# Mutations in a nanobody designed against a Burkholderiales plasmid-related protein

The target is a plasmid-related protein from Burkholderiales, and the binder is a nanobody (VHH).

Target sequence: MFDILKDRYGAVMTLEQLAATLRRRPEGLRMALLKPKSEWAYRLNSHKFYIGRRMYFPTEAVAHLLDSGFELQGGRDGKANFN

Starting nanobody: QVQLVESGGGLVQAGGSLRLSCAVSGRTSSRAMYGWFRQAPGKEREFVATIIDSLGLTLYADSVKGRFTISRDTAKNMVFLQMNSLKIEDTALYYCAVKLSYIGANAGSPGGYAYWGQGTQVTVSS

Here is the predicted structure of the unmutated complex.
């Protein structure tokens, strides 16, 4: 996963690139990260950083999350977060 | 405590090159982010470049992208800024800075960094 994401996005991913990768809308992803209630949101928050007003995530951290077989739980209540 | 000392500044003609060095002393971490900032007279300190070793990441301000290269020598705990194709607008006092962890920090803001060097002057003449 890391090689694929790194070739596509480089060493870090924007919120929009992360949302596309997780198949979530950027606005929904932003809210899930601001008020984390799930393990995946806590894991992503533990690696995020900023450049100016933009939030960024290490591509390797995203890849490790996906390689662990982690499922996004925030979509259970019919949110169109990536489906 | 962490201390940073910049060197390599000086007078250079437009189109020329300079290499800035920053000696870092004290305990740092694998998650540290290192930055170069600059301040022209009467202006606020602005972001130039950052490097985060643990991510293999380098970032540049648009105004210097393609001309400047940030790098590190981890064994010697040094940070470098290679400045090519220098312009008169690059004239400034250049600062090295570090934050011990990039997590939650803002790489593009002076407020994102905890420790600062004294600065080294770069003057580009026509």
């Amino acid at each position: 996963m890391f090689d694929i994401l790194k070739d596509r996005y480089g060493a870090v991913m924007t919120l929009e690139q992360l949302a596309a990768t997780l198949r979530r809308r950027p606005e929904g992803l932003r809210m899930a990260l601001l008020k984390p209630k799930s393990e995946w949101a806590y894991r992503l928050n533990s690696h995020k950083f900023y450049i100016g007003r933009r939030m960024y995530f290490p591509t390797e951290a995203v890849a490790h999350l996906l390689d662990s077989g982690f499922e996004l739980q925030g979509g259970r209540d019919g949110k169109a977060n990536f489906n | 405590q962490v201390q940073l000392v910049e060197s390599g500044g000086g007078l250079v003609q437009a189109g020329g090159s300079l290499r800035l060095s920053c000696a870092v002393s004290g305990r740092t971490s694998s998650r540290a982010m290192y930055g170069w900032f600059r301040q022209a007279p009467g202006k606020e300190r602005e972001f130039v470049a950052t490097i985060i070793d643990s991510l293999g990441l380098t970032l540049y301000a648009d105004s210097v992208k393609g001309r400047f290269t940030i790098s590190r020598d981890t064994a010697k705990n040094m940070v470098f800024l290679q400045m090519n194709s220098l312009k008169i607008e690059d004239t400034a006092l250049y600062y090295c800075a570090v934050k011990l962890s990039y997590i939650g920090a803002n790489a593009g803001s002076p407020g994102g960094y905890a420790y600062w060097g004294q600065g080294t002057q770069v003057t580009v003449s026509s």

The site comprises the target's strand residues Val12, Phe49, Tyr50, Ile51 and Pro58, helical Ser46 and His47, and loop residues Ala11, Lys48 and Gly52. The nanobody contacts it through CDR2 (positions 55, 57 and 59) and CDR3 (102–107). Numbering is sequential along each chain and follows no antibody scheme.

All structures and effects described here are computed predictions, with no binding measurements behind them. Each mutation is in the nanobody, and each mutant is compared with the parent sequence, the best design up to that point.

## Asn106→Gln

This CDR3 mutation is predicted to weaken binding. Asn106 packs against target Tyr50 and Gly52 and hydrogen-bonds to the Gly52 backbone, whereas the mutant has no reliable placement. Glutamine's extra methylene may push the amide out of register.

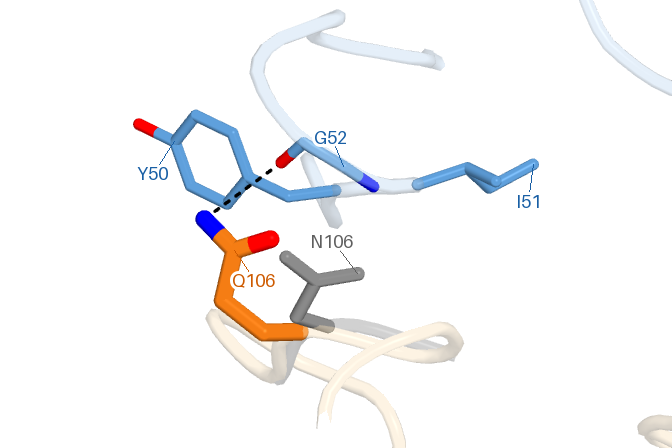
Asn106→Gln beside target Tyr50, Ile51 and Gly52, with the old side chain gray, the new one orange and target residues blue. In every panel, a dashed line is a polar contact in that particular model; the text follows the consensus of the predictions, so the two can differ.

## Leu59→Ile and Ile103→Asn

The pair is predicted to be neutral and is not retained. Ile59 keeps leucine's contact with target Ile51 and adds Phe49, while position 103 shifts from target His47 to Ser46. Both positions may be permissive, or their effects may cancel.

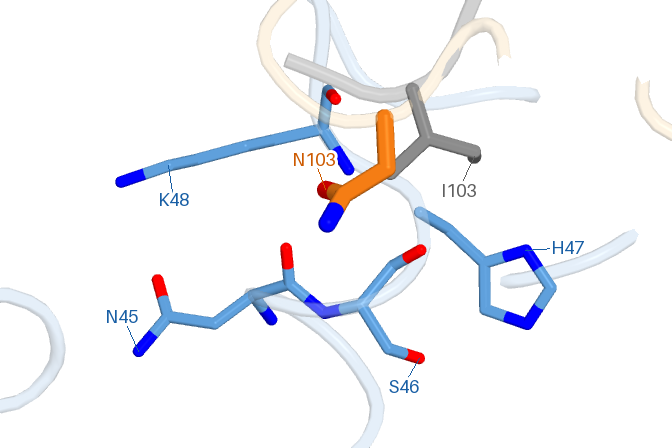
Ile103→Asn near target Ser46, His47 and Lys48.

## Leu55→Phe and Ala105→Ile

This mutant comes out behind in the prediction, and its docking is uncertain. In the parent sequence, Leu55 rests on target Phe49 and Pro58, and Ala105 pairs backbone to backbone with Tyr50. Either larger side chain could crowd the interface.

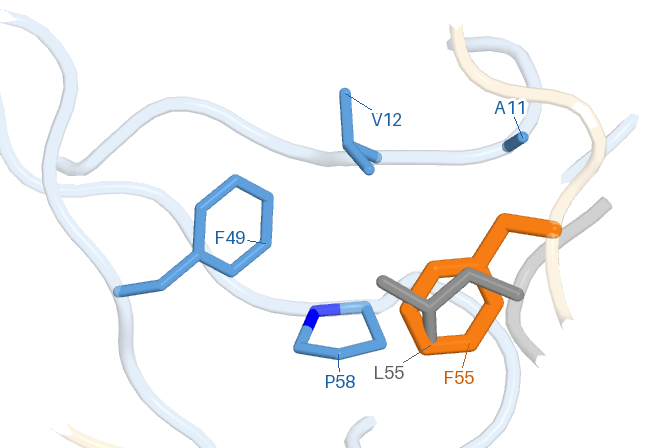
Leu55→Phe with target Val12, Phe49 and Pro58.

## Leu57→Tyr and Ser109→Ala

Together these mutations are predicted to strengthen binding, and the mutant becomes the parent sequence. Leu57 touches target Val12 and Phe49; tyrosine also reaches Ala11 and Ile51. Position 109 has no persistent contact before or after. The ring's broader coverage of nonpolar surface is the likelier explanation, although the mutations are not separated.

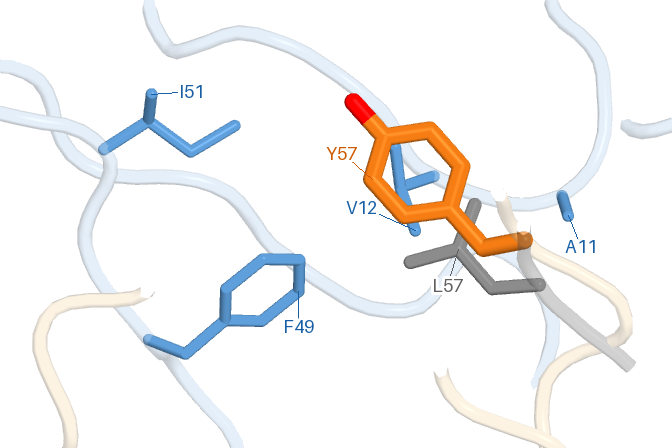
Leu57→Tyr with target Ala11, Val12, Phe49 and Ile51.

## Tyr102→Arg and Ile103→Phe

The combination is predicted to be strongly deleterious, leaving no well-defined complex. Tyr102 lies against target Phe49 and Pro58, while Ile103 only grazes Ser46, His47 and Lys48. Replacing an aromatic ring with a charge on that hydrophobic surface is a plausible cause, but Phe103 may contribute.

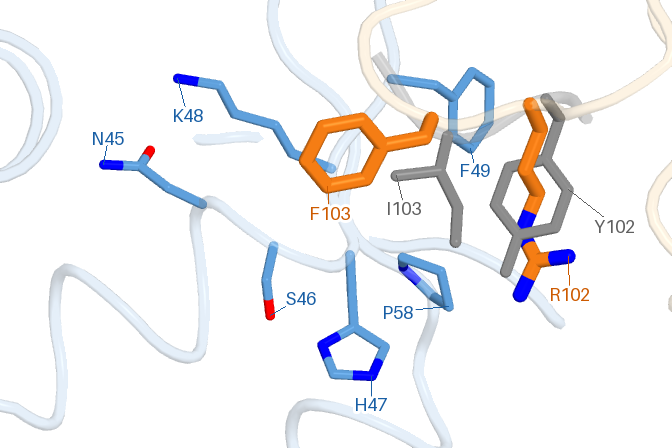
Tyr102→Arg and Ile103→Phe laid onto the parent's pose, near target His47, Phe49 and Pro58.

## Tyr57→Ser

Serine here is predicted to weaken binding sharply, and the nanobody can no longer be placed with confidence. It is presumably too small and polar to cover target Ala11, Val12, Phe49 and Ile51 as tyrosine does. This single mutation points to position 57 as an anchor.

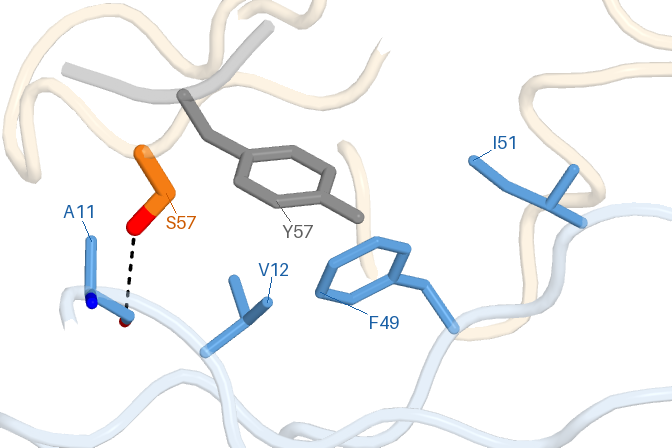
Tyr57→Ser with target Ala11, Val12, Phe49 and Ile51.

## Leu55→Trp and Tyr57→Leu

This mutant falls far behind in the prediction, with an unresolved binding mode. It gives up the Tyr57 ring and puts a bulky indole where Leu55 meets target Pro58. Leu57 supports docking in the starting design, so tryptophan probably adds a penalty of its own.

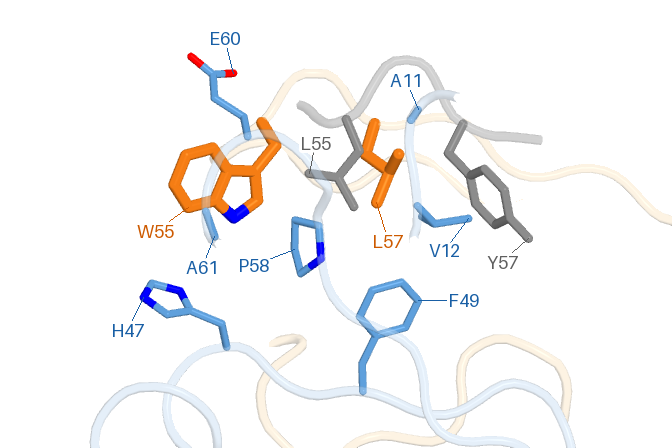
Leu55→Trp and Tyr57→Leu near target Val12, Phe49 and Pro58.

## Leu55→Met and Asn106→Val

These mutations are computed to be highly unfavorable, and no dependable pose emerges. Valine lacks the amide with which Asn106 can bond to the target's Gly52 backbone, and flexible methionine may fit Pro58 less well than leucine. Their shares of the loss are unknown.

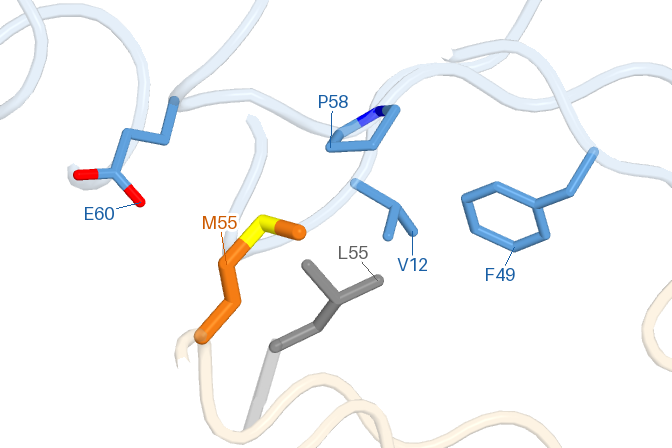
Leu55→Met near target Phe49 and Pro58.

## Ala107→Val

Valine is predicted to be advantageous and joins the parent sequence. Position 107 keeps its backbone hydrogen bond with target Tyr50 and now packs against Phe49, although nanobody Ile52 loses contact with that ring. A β-branched residue suits strand-like pairing, which, with the added nonpolar contact, may explain the gain.

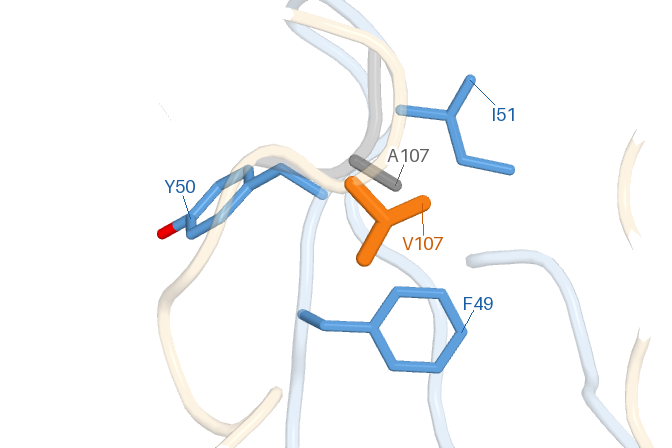
Ala107→Val beside target Phe49, Tyr50 and Ile51.

## Leu55→Asn and Leu59→Gly

The pair is predicted to be severely damaging, and the docking becomes unreliable. The two CDR2 leucines cover target Pro58 and Ile51, respectively. A polar amide and a residue without a side chain probably cannot replace that hydrophobic packing.

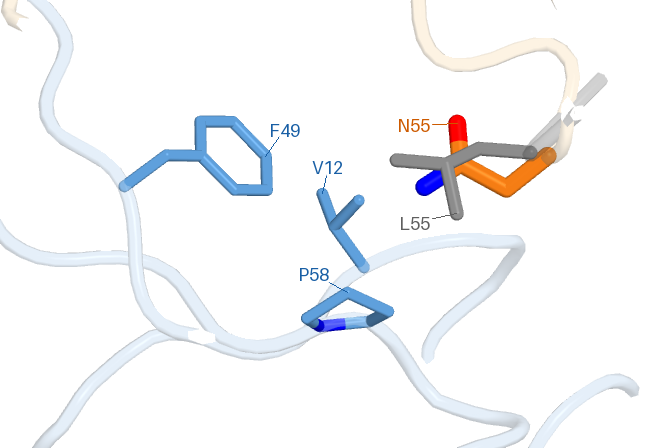
Leu55→Asn near target Val12, Phe49 and Pro58.

## Ala105→Met and Asn106→Ile

A large loss of binding is predicted, with no clear orientation on the target. Isoleucine cannot offer a side-chain hydrogen bond to target Gly52, and methionine adds bulk where Ala105 pairs with the Tyr50 backbone. Either could disturb this stretch of CDR3.

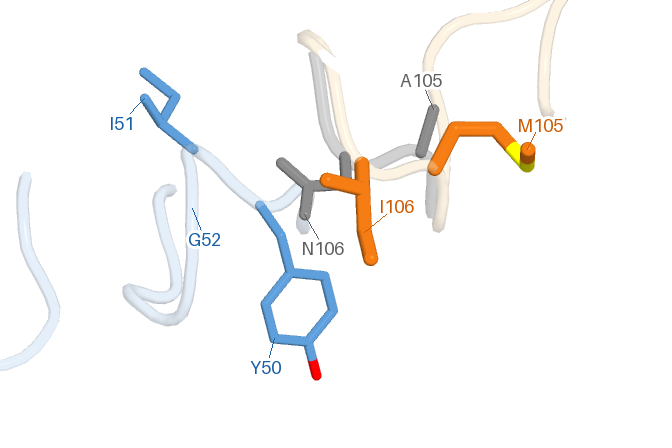
Ala105→Met and Asn106→Ile beside target Tyr50, Ile51 and Gly52.

## Gly104→Trp and Asn106→Ile

This combination is computed to be very unfavorable and yields no trustworthy pose. Gly104 forms a backbone hydrogen bond with target Lys48, a close approach that tryptophan may obstruct. Because Asn106 is also lost, the effect of tryptophan alone is unknown.

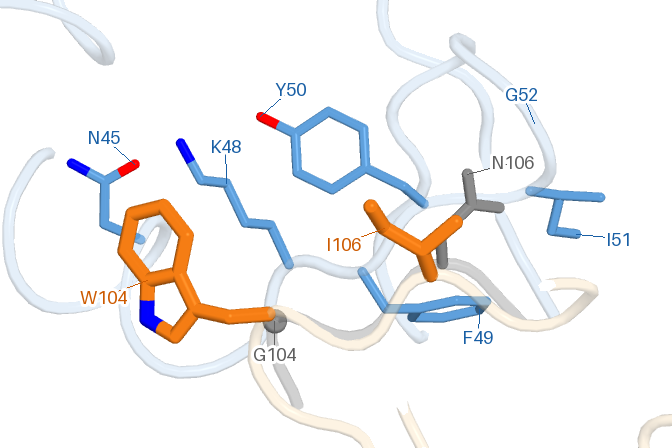
Gly104→Trp and Asn106→Ile along target Lys48 to Gly52.

## Ile103→Arg and Gly108→Ile

The mutant comes out ahead in the prediction and becomes the parent sequence. Arg103 keeps isoleucine's packing against target His47 and adds a hydrogen bond to it. Ile108 contacts target Ile51 and Gly52, where glycine makes no lasting contact. Either the polar bond or the extended packing could account for the improvement.

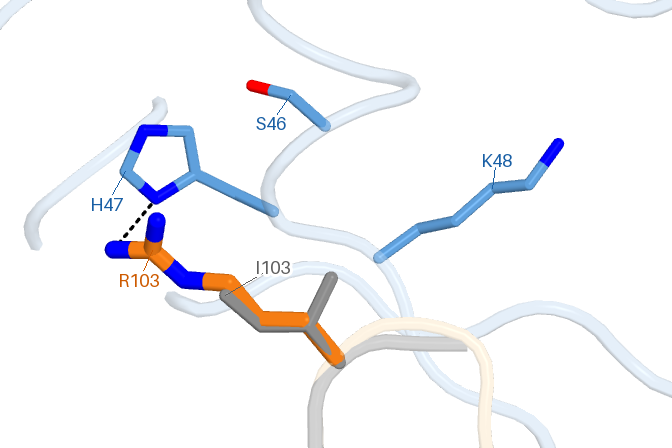
Ile103→Arg with target Ser46, His47 and Lys48.

## Gly56→Leu and Val107→Tyr

These mutations are predicted to weaken binding greatly, and the complex is poorly defined. Gly56 only brushes target Ala11, while Val107 sits against Phe49 and pairs with Tyr50. Tyrosine may be too large there, or leucine may distort the CDR2 turn.

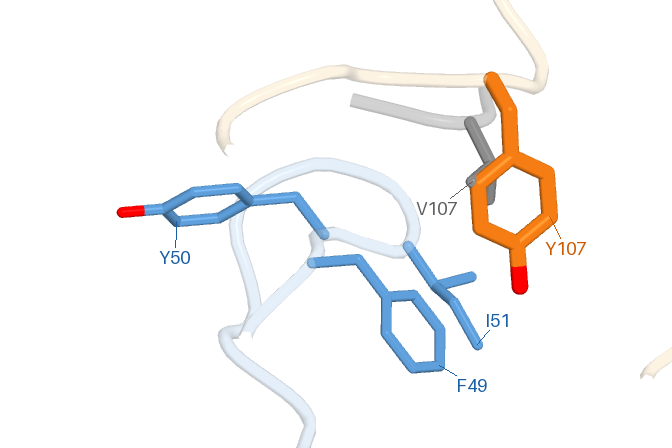
Val107→Tyr beside target Phe49, Tyr50 and Ile51.

## Arg103→Ser and Val107→Leu

The pair is predicted to be tolerated without clear benefit, so the parent sequence stands. Leu107 preserves valine's contacts with target Phe49 and Tyr50. Ser103 hydrogen-bonds to the target's Ser46 backbone instead of His47, while nanobody Tyr102 gains packing and a hydrogen bond with His47, perhaps compensating for the lost arginine.

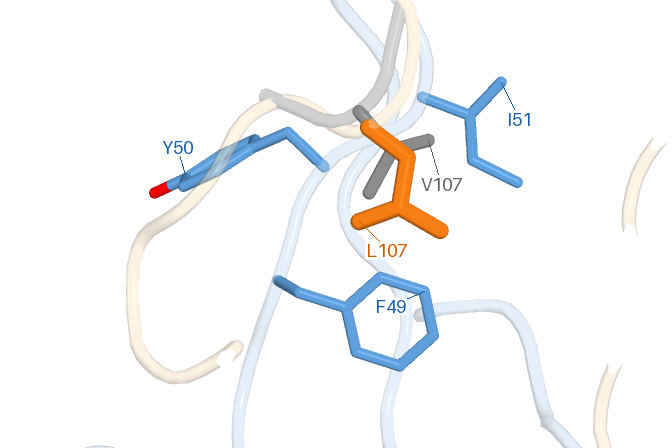
Val107→Leu beside target Phe49, Tyr50 and Ile51.

## Leu55→Arg and Arg103→Tyr

This mutant is predicted to be strongly deleterious, although it still docks. Arg55 gives up target Phe49 and Pro58 for a salt bridge with Glu60, and Tyr103 trades His47 for Asn45, Ser46 and Lys48. Elsewhere, nanobody Arg31, Ile52 and Tyr102 gain contacts, while Asn106 stops packing on target Tyr50. The new interactions apparently do not repay the lost packing.

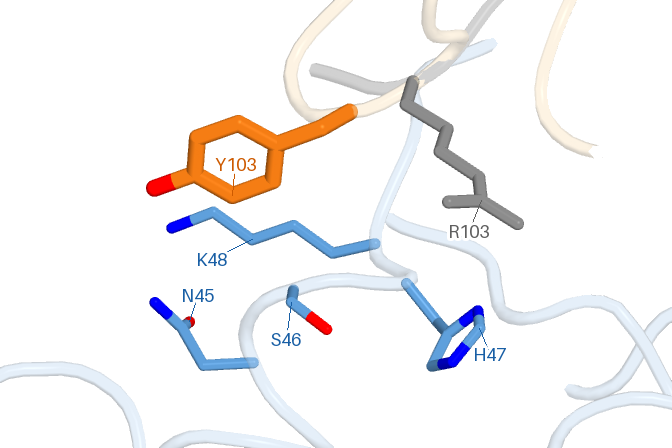
Arg103→Tyr near target Asn45, Ser46, His47 and Lys48.

## What the target favors in a binder

The best design carries Leu57→Tyr, Ile103→Arg, Ala107→Val, Gly108→Ile and Ser109→Ala. It comes out far ahead of the starting nanobody in the prediction, with a confidently modelled interface.

Final sequence: QVQLVESGGGLVQAGGSLRLSCAVSGRTSSRAMYGWFRQAPGKEREFVATIIDSLGYTLYADSVKGRFTISRDTAKNMVFLQMNSLKIEDTALYYCAVKLSYRGANVIAPGGYAYWGQGTQVTVSS

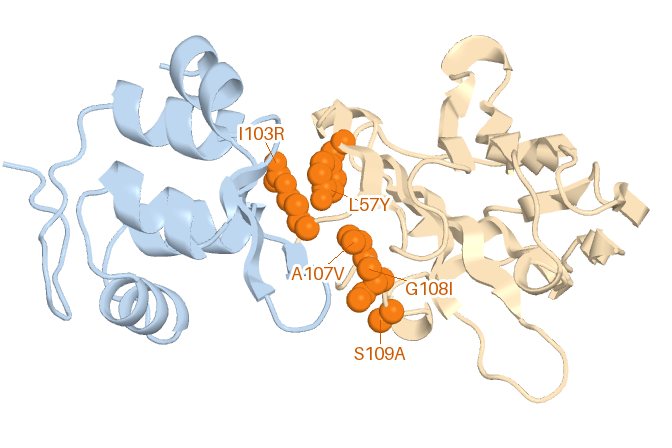
The final complex, with the target pale blue, the nanobody pale orange and side chains that differ from the start as orange spheres.

The predictions favor a CDR3 that pairs with the target's backbone at Lys48 and Tyr50, through small residues at 104 and 105 and a medium aliphatic residue, valine or leucine, at 107. Asparagine is preferred at 106 for its bond to target Gly52. Position 103 is more permissive, accommodating isoleucine, asparagine, arginine or serine in the combinations examined.

Around this pairing, the predictions favor hydrophobic coverage of the target: Tyr57 over Ala11, Val12 and Phe49, Leu55 and Tyr102 against Phe49 and Pro58, and aliphatic residues at 59 and 108 against Ile51. Every mutant lacking Leu55 or Asn106 fares worse, although most carry a second mutation. The changes to avoid, on this computed evidence, are shrinking Tyr57 to a small polar residue, replacing Asn106, adding large side chains along the paired backbone, and trading nonpolar packing for charge.